# A nanobody against a thioredoxin domain-containing protein from Panicoideae

Target sequence, possibly one domain of the protein: MQVVAHFGASWCVTSLSMNYKFEELAQTHPEVLFLYVDVDDLQSVSSKYGVKAMPTFFLIKNKEVVRKMVGANPDELKKLVDSSTDPFETQ

Starting nanobody (VHH) sequence: QVQLVESGGGLVQAEGSLRLSCLVSGDVDSLVNAGWYRQAPGKQREFVARINLDGTTRYADSVRGRFTISKDNSKKTLYLQMGSLQPEDTAVYYCRLNYTEPYWGQGTQVTVSS

Backbone model:
């Protein structure tokens, strides 16, 4: 199971600016669960993942964080979600 | 531009030790999913060790108990402490970082003589 998690906040303009791309990628990747984590509402989760800047995105496979992105770049978010075939990622 | 540069390889006698380092440079704030792989002549590249975001580690069976992976996020450096080295550990060792996408170093040669 694959998850893409967006750590953001409703007051963070750069986090909000990524919503359209996050939703677009969710539509084109139905096998991936896309989750939003509000860092103010879920502070313990944000601390566990070491989130220090917003937005932060993680790709999670089988409960392991395998990729990370910090910042509001739609092309980089697409790269994070569009994993190249990589036999080493989950070994 | 993310770059990974391995160092610490060399020639060592059997039962000896080496410590490999991988310096990560570029726009990366943490070592999320980082590991070591190796490739001996005529063989496919194989997994050696990985350290996850939370610090948990995994090892190939062939190196468990002899090798220790670690990282220093403040120095953006990944390490592999190799002990009890044997000739079959001879290989080019590559560090790998999985950030927005996977990145590989160019490798460092480890040669273990009998």
């Amino acid at each position: 199971m694959q998850v893409v998690a967006h750590f953001g906040a409703s007051w963070c303009v750069t986090s909000l600016s990524m919503n359209y791309k996050f939703e677009e990628l969710a539509q084109t990747h139905p096998e991936v669960l896309f989750l939003y984590v509000d860092v103010d509402d879920l502070q313990s989760v944000s601390s566990k993942y070491g989130v220090k800047a917003m937005p932060t995105f993680f790709l999670i496979k089988n409960k392991e964080v395998v990729r990370k992105m910090v910042g509001a770049n739609p092309d980089e978010l697409k790269k994070l979600v569009d994993s190249s075939t990589d036999p080493f990622e989950t070994q | 531009q993310v770059q990974l540069v391995e160092s610490g390889g060399g020639l060592v006698q059997a039962e000896g030790s080496l410590r490999l380092s991988c310096l990560v440079s570029g726009d990366v704030d943490s070592l999320v999913n980082a590991g070591w792989y190796r490739q001996a002549p005529g063989k496919q590249r194989e997994f050696v060790a990985r350290i996850n975001l939370d610090g948990t580690t995994r090892y190939a069976d062939s190196v468990r108990g002899r090798f220790t992976i670690s990282k220093d996020n403040s120095k953006k450096t990944l390490y592999l402490q190799m002990g009890s080295l044997q000739p079959e550990d001879t290989a080019v060792y590559y560090c790998r970082l999985n950030y927005t996408e996977p990145y590989w170093g160019q490798g460092t040669q480890v040669t273990v003589s009998s």

The site centers on the target's strand from E64 to V70, flanked by helical residues such as Y49 and E76 and by the C-terminal stretch from D86 to Q91. The starting binder lays CDR3 along the strand, reaches it with CDR1 and CDR2 as well, and rests framework residues against target F88. Numbering runs sequentially along each chain and follows no antibody scheme. All structures and binding outcomes here are computed, and none has been tested by experiment.

Design 1. With T to E at position 100, in CDR3, the predicted grip on the target loosens relative to the starting design. Binder T100 hydrogen-bonds with target R67 and K68 and rests against E76. Glutamate keeps the backbone pairing with K68 and touches M69, but loses the other bonds and brings a negative charge near target E76, which probably repels it. The starting design stays the best design so far.

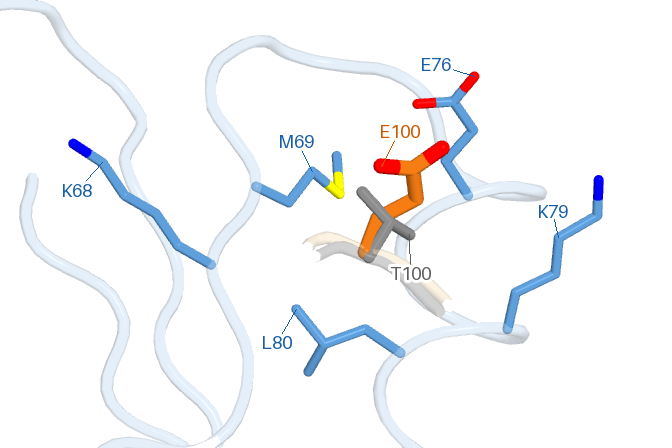
T to E at position 100, with the old side chain in gray, the new one in orange and target K68, M69 and E76 in blue. Dashes in these pictures mark polar contacts in a single prediction; the description keeps to bonds found in a majority of the models.

Design 2. When it comes to L to Y at position 53, in CDR2, predicted binding gets better. Leucine touches only target V65. Tyrosine lies against V65, F58 and K68 and hydrogen-bonds to K68 and the backbone of Y49, although binder N52 loses its bond to target E64. A ring with a polar tip seems to suit this partly hydrophobic patch, at least in this setting. This becomes the best design so far.

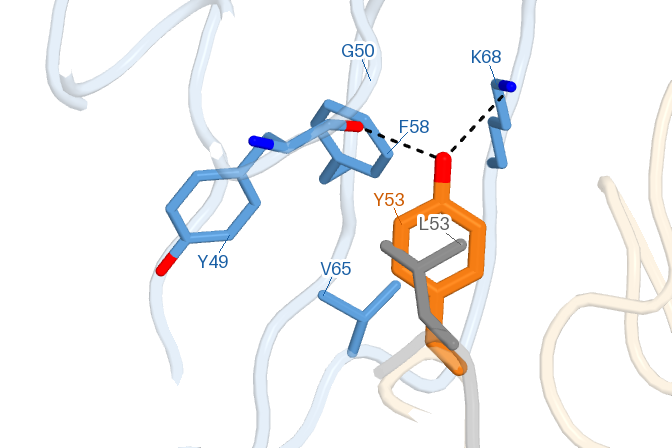
L to Y at position 53, with target Y49, F58, V65 and K68.

Design 3. Introducing N to P at position 98, in CDR3, sharply lowers predicted affinity, and no reliable bound structure emerges. Binder N98 touches and hydrogen-bonds with both target V66 and E89. Proline has no hydrogen-bond donor and restricts the backbone, so it may remove those bonds and distort the loop. The substitution is dropped.

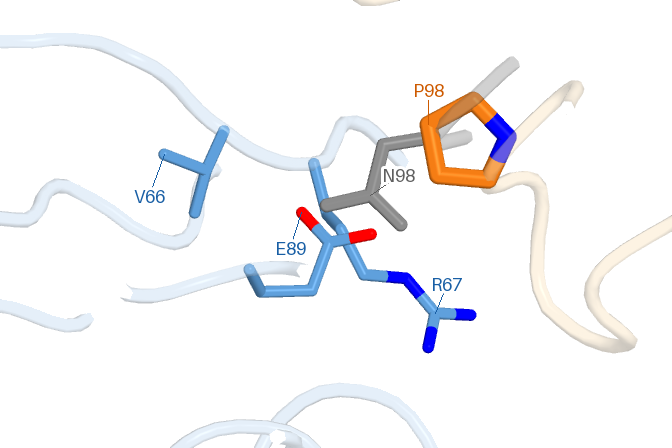
N to P at position 98, with target V66, R67 and E89.

Design 4. With Y to R at position 99, also in CDR3, the modelled grip loosens greatly, and the binder cannot be placed with confidence. Binder Y99 pairs its backbone with that of target K68 and packs against that lysine. Arginine gives up the ring, the likely loss, and may also be repelled by the lysine's charge. Tyrosine stays.

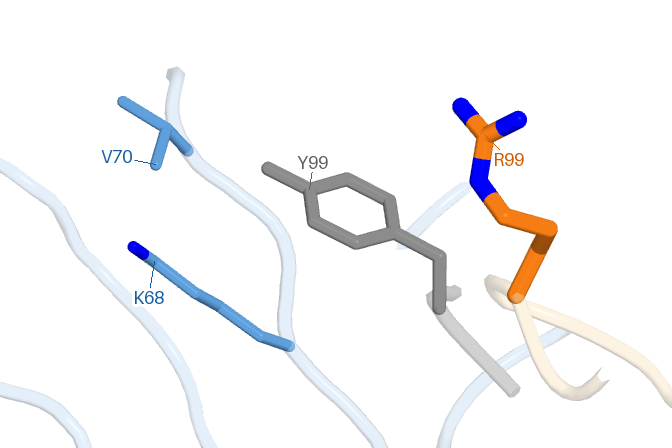
Y to R at position 99, with target K68 and V70.

Design 5. For R to V at position 96, at the base of CDR3, predicted binding gets much better. Arginine forms a salt bridge with target D86 and touches F88, whereas valine sits against P87 and F88. Binder N33 now reaches target F88 and the V65 backbone, and binder Y37 bonds to the P87 backbone, while binder R50 loses its salt bridge with target E64. The gain may come from this wider resettling more than from valine itself. This is now the best design so far.

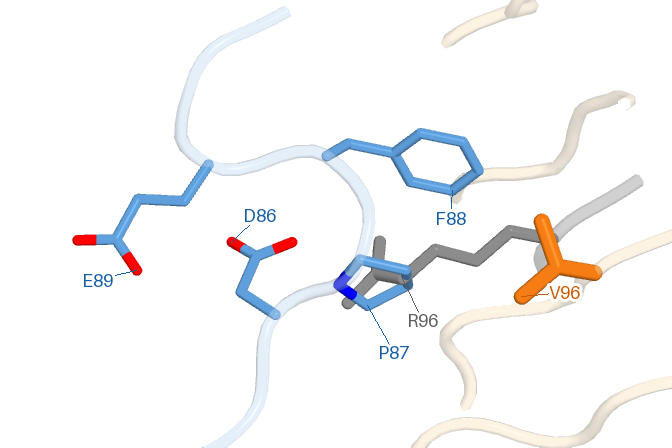
R to V at position 96, with target D86, P87 and F88.

Design 6. Introducing N to L at position 33, D to F at position 54 and V to R at position 96 raises predicted affinity. In CDR1, L33 trades a hydrogen bond to the target's V65 backbone for packing against V66, F88 and E89. In CDR2, F54 lies against target K48 and Y49, where aspartate had no lasting contact. Binder R96 and R50 regain their salt bridges with target D86 and E64. Added hydrophobic contact plausibly helps, but no single substitution can be credited. All three carry forward into the best design so far.

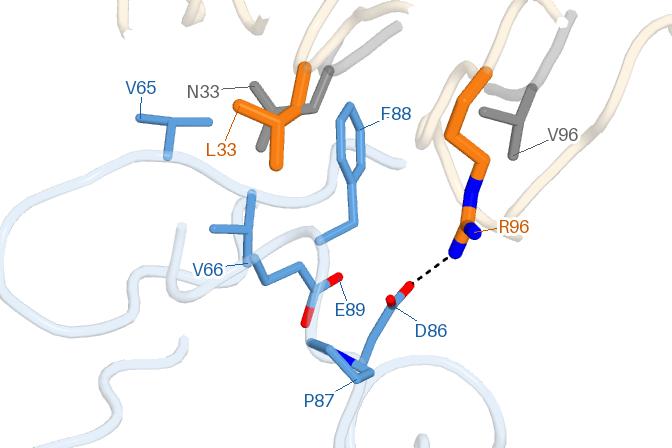
N to L at position 33 and V to R at position 96, with target V66, D86, F88 and E89.

Design 7. With A to Y at position 34, in CDR1, the predicted grip loosens greatly. Alanine only grazes target F88, and tyrosine finds no stable contact at all. Binder L33 and R50 lose their packing on F88, which meets framework R45 and W104 instead. The bulky ring probably disturbs the surface that holds F88, and alanine is kept.

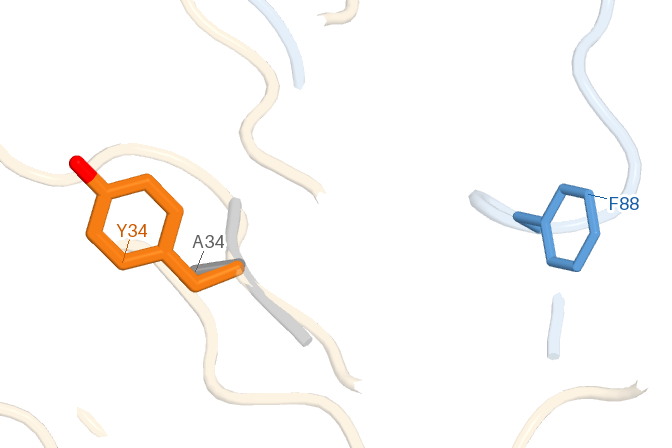
A to Y at position 34, with target F88.

Design 8. As for P to Q at position 102, in CDR3, predicted binding stays about where it was. Proline brushes target R67 and D86, while glutamine packs against the first and hydrogen-bonds to the second. Binder L33 and N98 lose contacts, which may cancel the gain. The best design so far keeps proline.

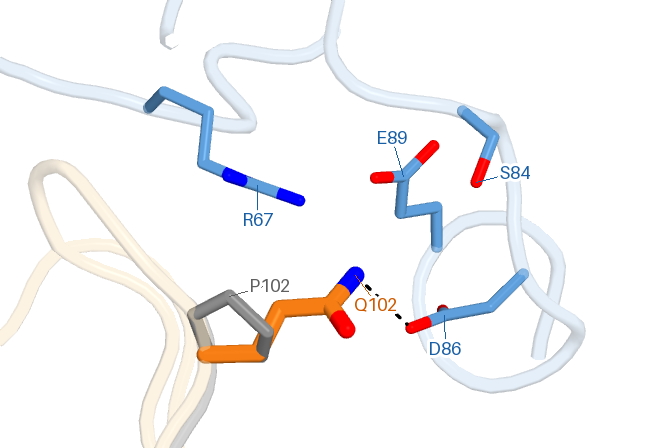
P to Q at position 102, with target R67 and D86.

Design 9. Introducing Y to G at position 99 greatly lowers expected affinity. The backbone pairing with target K68 survives, but the side-chain packing goes, and binder N98 loses contact with target R67 and D86. Backbone pairing alone appears insufficient without the ring, and glycine may also slacken the loop. It is not kept.

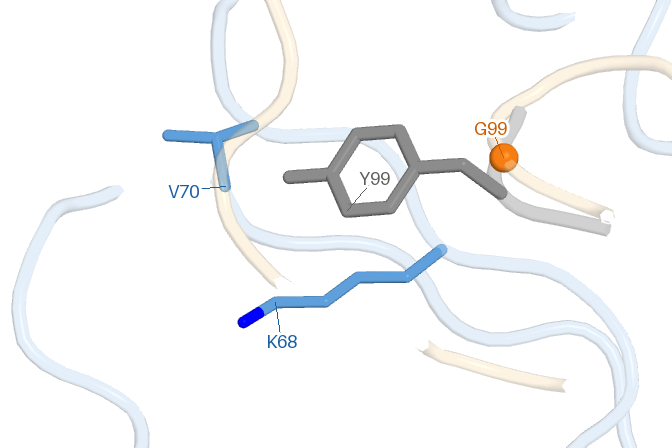
Y to G at position 99, with target K68 and V70.

Design 10. With D to A at position 29, F to Y at position 54 and Y to L at position 99, the computed grip loosens markedly. Binder A29, in CDR1, loses the salt bridge to target K68, and L99 keeps only the backbone pairing with it. Binder Y54 scarcely reaches target K48 and Y49. Stripping contacts from K68 is a plausible cause, though the three effects cannot be separated. None carries forward.

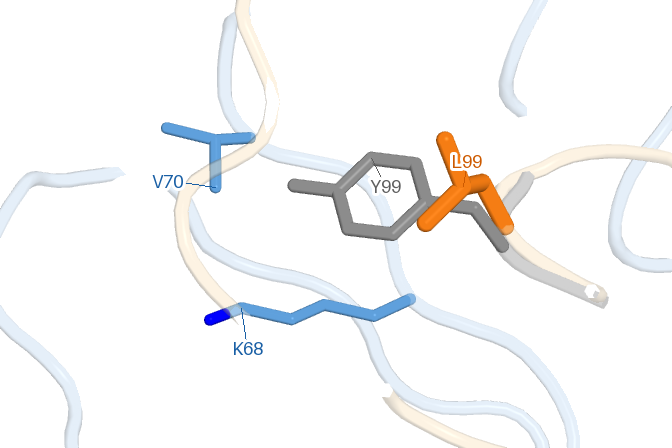
Y to L at position 99, with target K68 and V70.

Design 11. When it comes to E to A at position 101, in CDR3, predicted binding hardly moves. Alanine removes a negative charge near target E76 and just brushes R67, while binder N98 loses its hydrogen bonds to target D86 and E89. Either the repulsion is minor or those losses offset its removal. Glutamate stays.

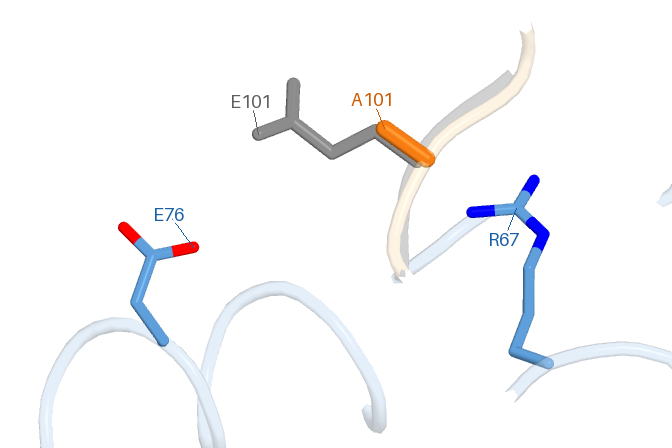
E to A at position 101, with target R67 and E76.

Design 12. Introducing F to L at position 54, Y to D at position 99 and T to E at position 100 lowers predicted affinity by a wide margin. Binder L54 still touches target K48 and Y49, but CDR3 shifts. Binder D99 and E100 give up the backbone pairing with target K68 and meet R67 and T85 instead. A new salt bridge from D99 to R67 apparently cannot make up for the lost pairing. All three are dropped.

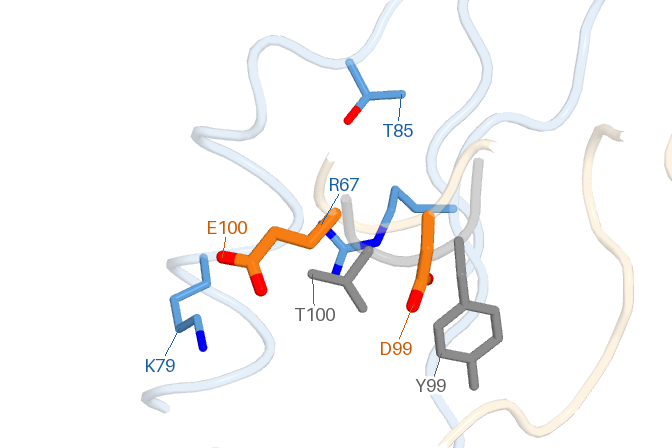
T to E at position 100 and Y to D at position 99, with the old binder laid onto the new pose, and target R67 and T85.

Design 13. With V to E at position 32, R to N at position 50 and Y to H at position 99, the predicted grip loosens drastically, leaving no trustworthy pose. In the best design so far, binder V32 covers target V65 through K68, R50 links target E64 to F88, E89 and Q91, and Y99 rests on target K68. Charging a hydrophobic contact, shortening the arginine and replacing the tyrosine could each contribute. None is kept.

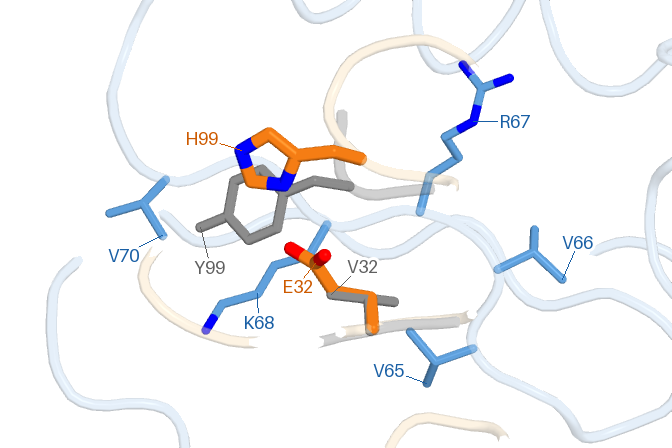
V to E at position 32 and Y to H at position 99, with target V65, V66, R67 and K68.

Design 14. For Y to L at position 53, modelled binding stays about level. Leucine gives up tyrosine's hydrogen bonds and its contact with target F58, but still packs against Y49 and V65. Tyrosine's advantage in design 2 therefore seems to depend on its surroundings, perhaps because binder F54 now also holds this patch. The best design so far retains Y53.

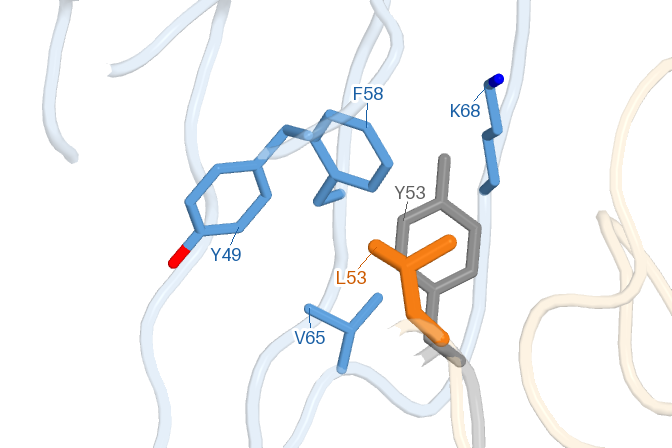
Y to L at position 53, with target Y49, F58, V65 and K68.

Design 15. Introducing L to F at position 33, F to I at position 54 and R to T at position 58 greatly lowers predicted affinity. Binder F33 keeps target V66 and E89 but loses F88, and I54 comes away from target K48 and Y49. In CDR2, T58 loses arginine's packing and hydrogen bond with target Q91. Binder R50 also lets go of target E64 and F88. The losses are too widespread to assign to one substitution, and all are discarded.

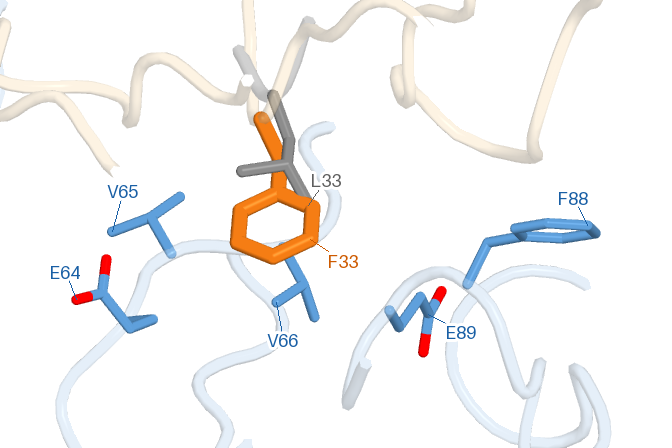
L to F at position 33, with target V66, F88 and E89.

Design 16. With R to N at position 58, Y to D at position 99 and P to W at position 102, the expected grip loosens greatly. Binder N58 hardly reaches target Q91, and W102 gains contacts with target P87 and F88. Binder D99 and T100 both lose their backbone pairing with target K68, D99 bonding to R67 instead. Disruption along the strand probably outweighs what tryptophan adds. The best design so far is unchanged.

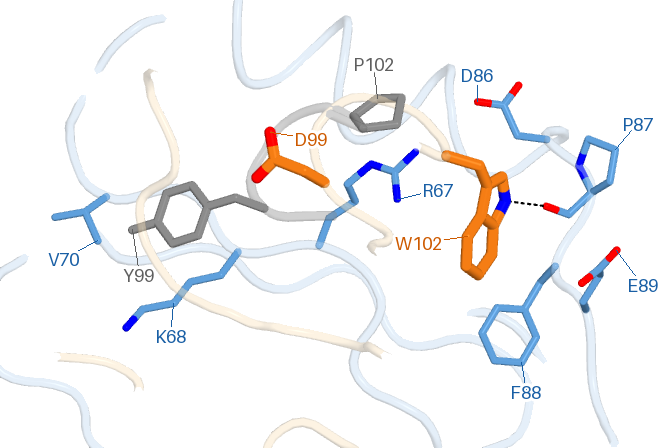
Y to D at position 99 and P to W at position 102, with target R67, K68, P87 and F88.

Design 17. When it comes to R to H at position 58, R to H at position 96 and Y to S at position 99, predicted binding gets much worse. Binder H58 loses target Q91, and H96 keeps target F88 but makes a hydrogen bond to D86 in place of the salt bridge. Binder S99 retains only the backbone pairing with target K68. Losing Y99 was costly on its own in earlier designs and may explain much of this. None is kept.

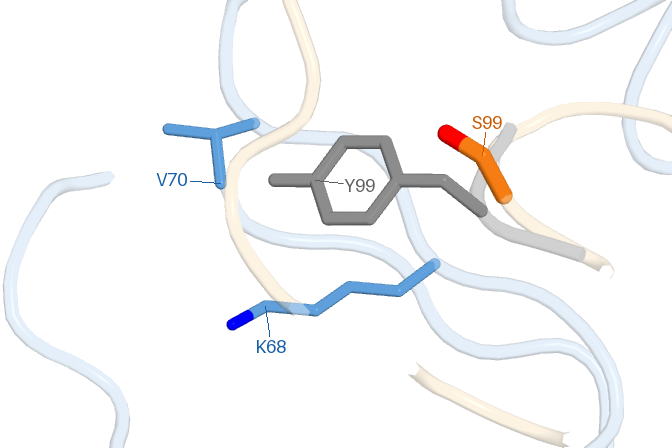
Y to S at position 99, with target K68 and V70.

The best design overall is design 6, which has a confidently modelled interface and is predicted to bind far better than the start. It carries L33, Y53 and F54, with position 96 back at its original arginine.

Final sequence: QVQLVESGGGLVQAEGSLRLSCLVSGDVDSLVLAGWYRQAPGKQREFVARINYFGTTRYADSVRGRFTISKDNSKKTLYLQMGSLQPEDTAVYYCRLNYTEPYWGQGTQVTVSS

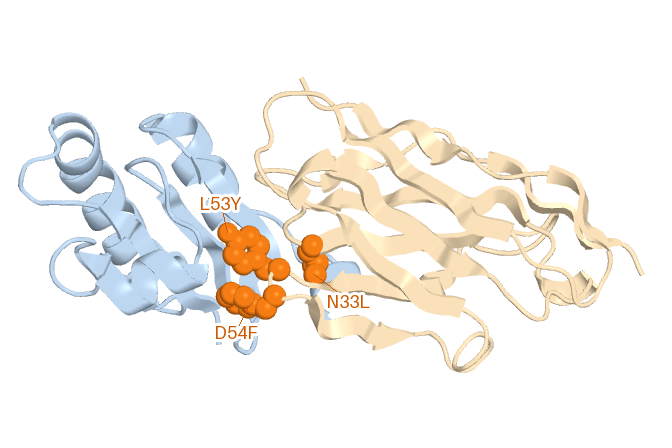
The final complex, with the target in pale blue, the binder in pale orange and the side chains that differ from the start as orange spheres.

The predictions favor a binder that holds the target's strand around K68 and its C-terminal stretch around F88 together. At the strand, they favor backbone pairing through binder positions 99 and 100, tyrosine at 99, threonine over glutamate at 100, and asparagine over proline at 98. Every design that replaces Y99 fares much worse. Binder D29 and V32 add a salt bridge and hydrophobic cover, though neither is varied alone.

Around target F88, the favored design has leucine at 33 and a small residue at 34, with arginines at 50, 58 and 96 reaching target E64, Q91 and D86. Position 96 depends on context, since valine also does well in an earlier setting. Near target Y49, the favored design has phenylalanine at 54 and accepts tyrosine or leucine at 53. Positions 101 and 102 tolerate the single substitutions tried. The predictions argue against bulk at 34, proline at 98, negative charge at 100 near target E76, and changes that pull CDR3 away from target K68.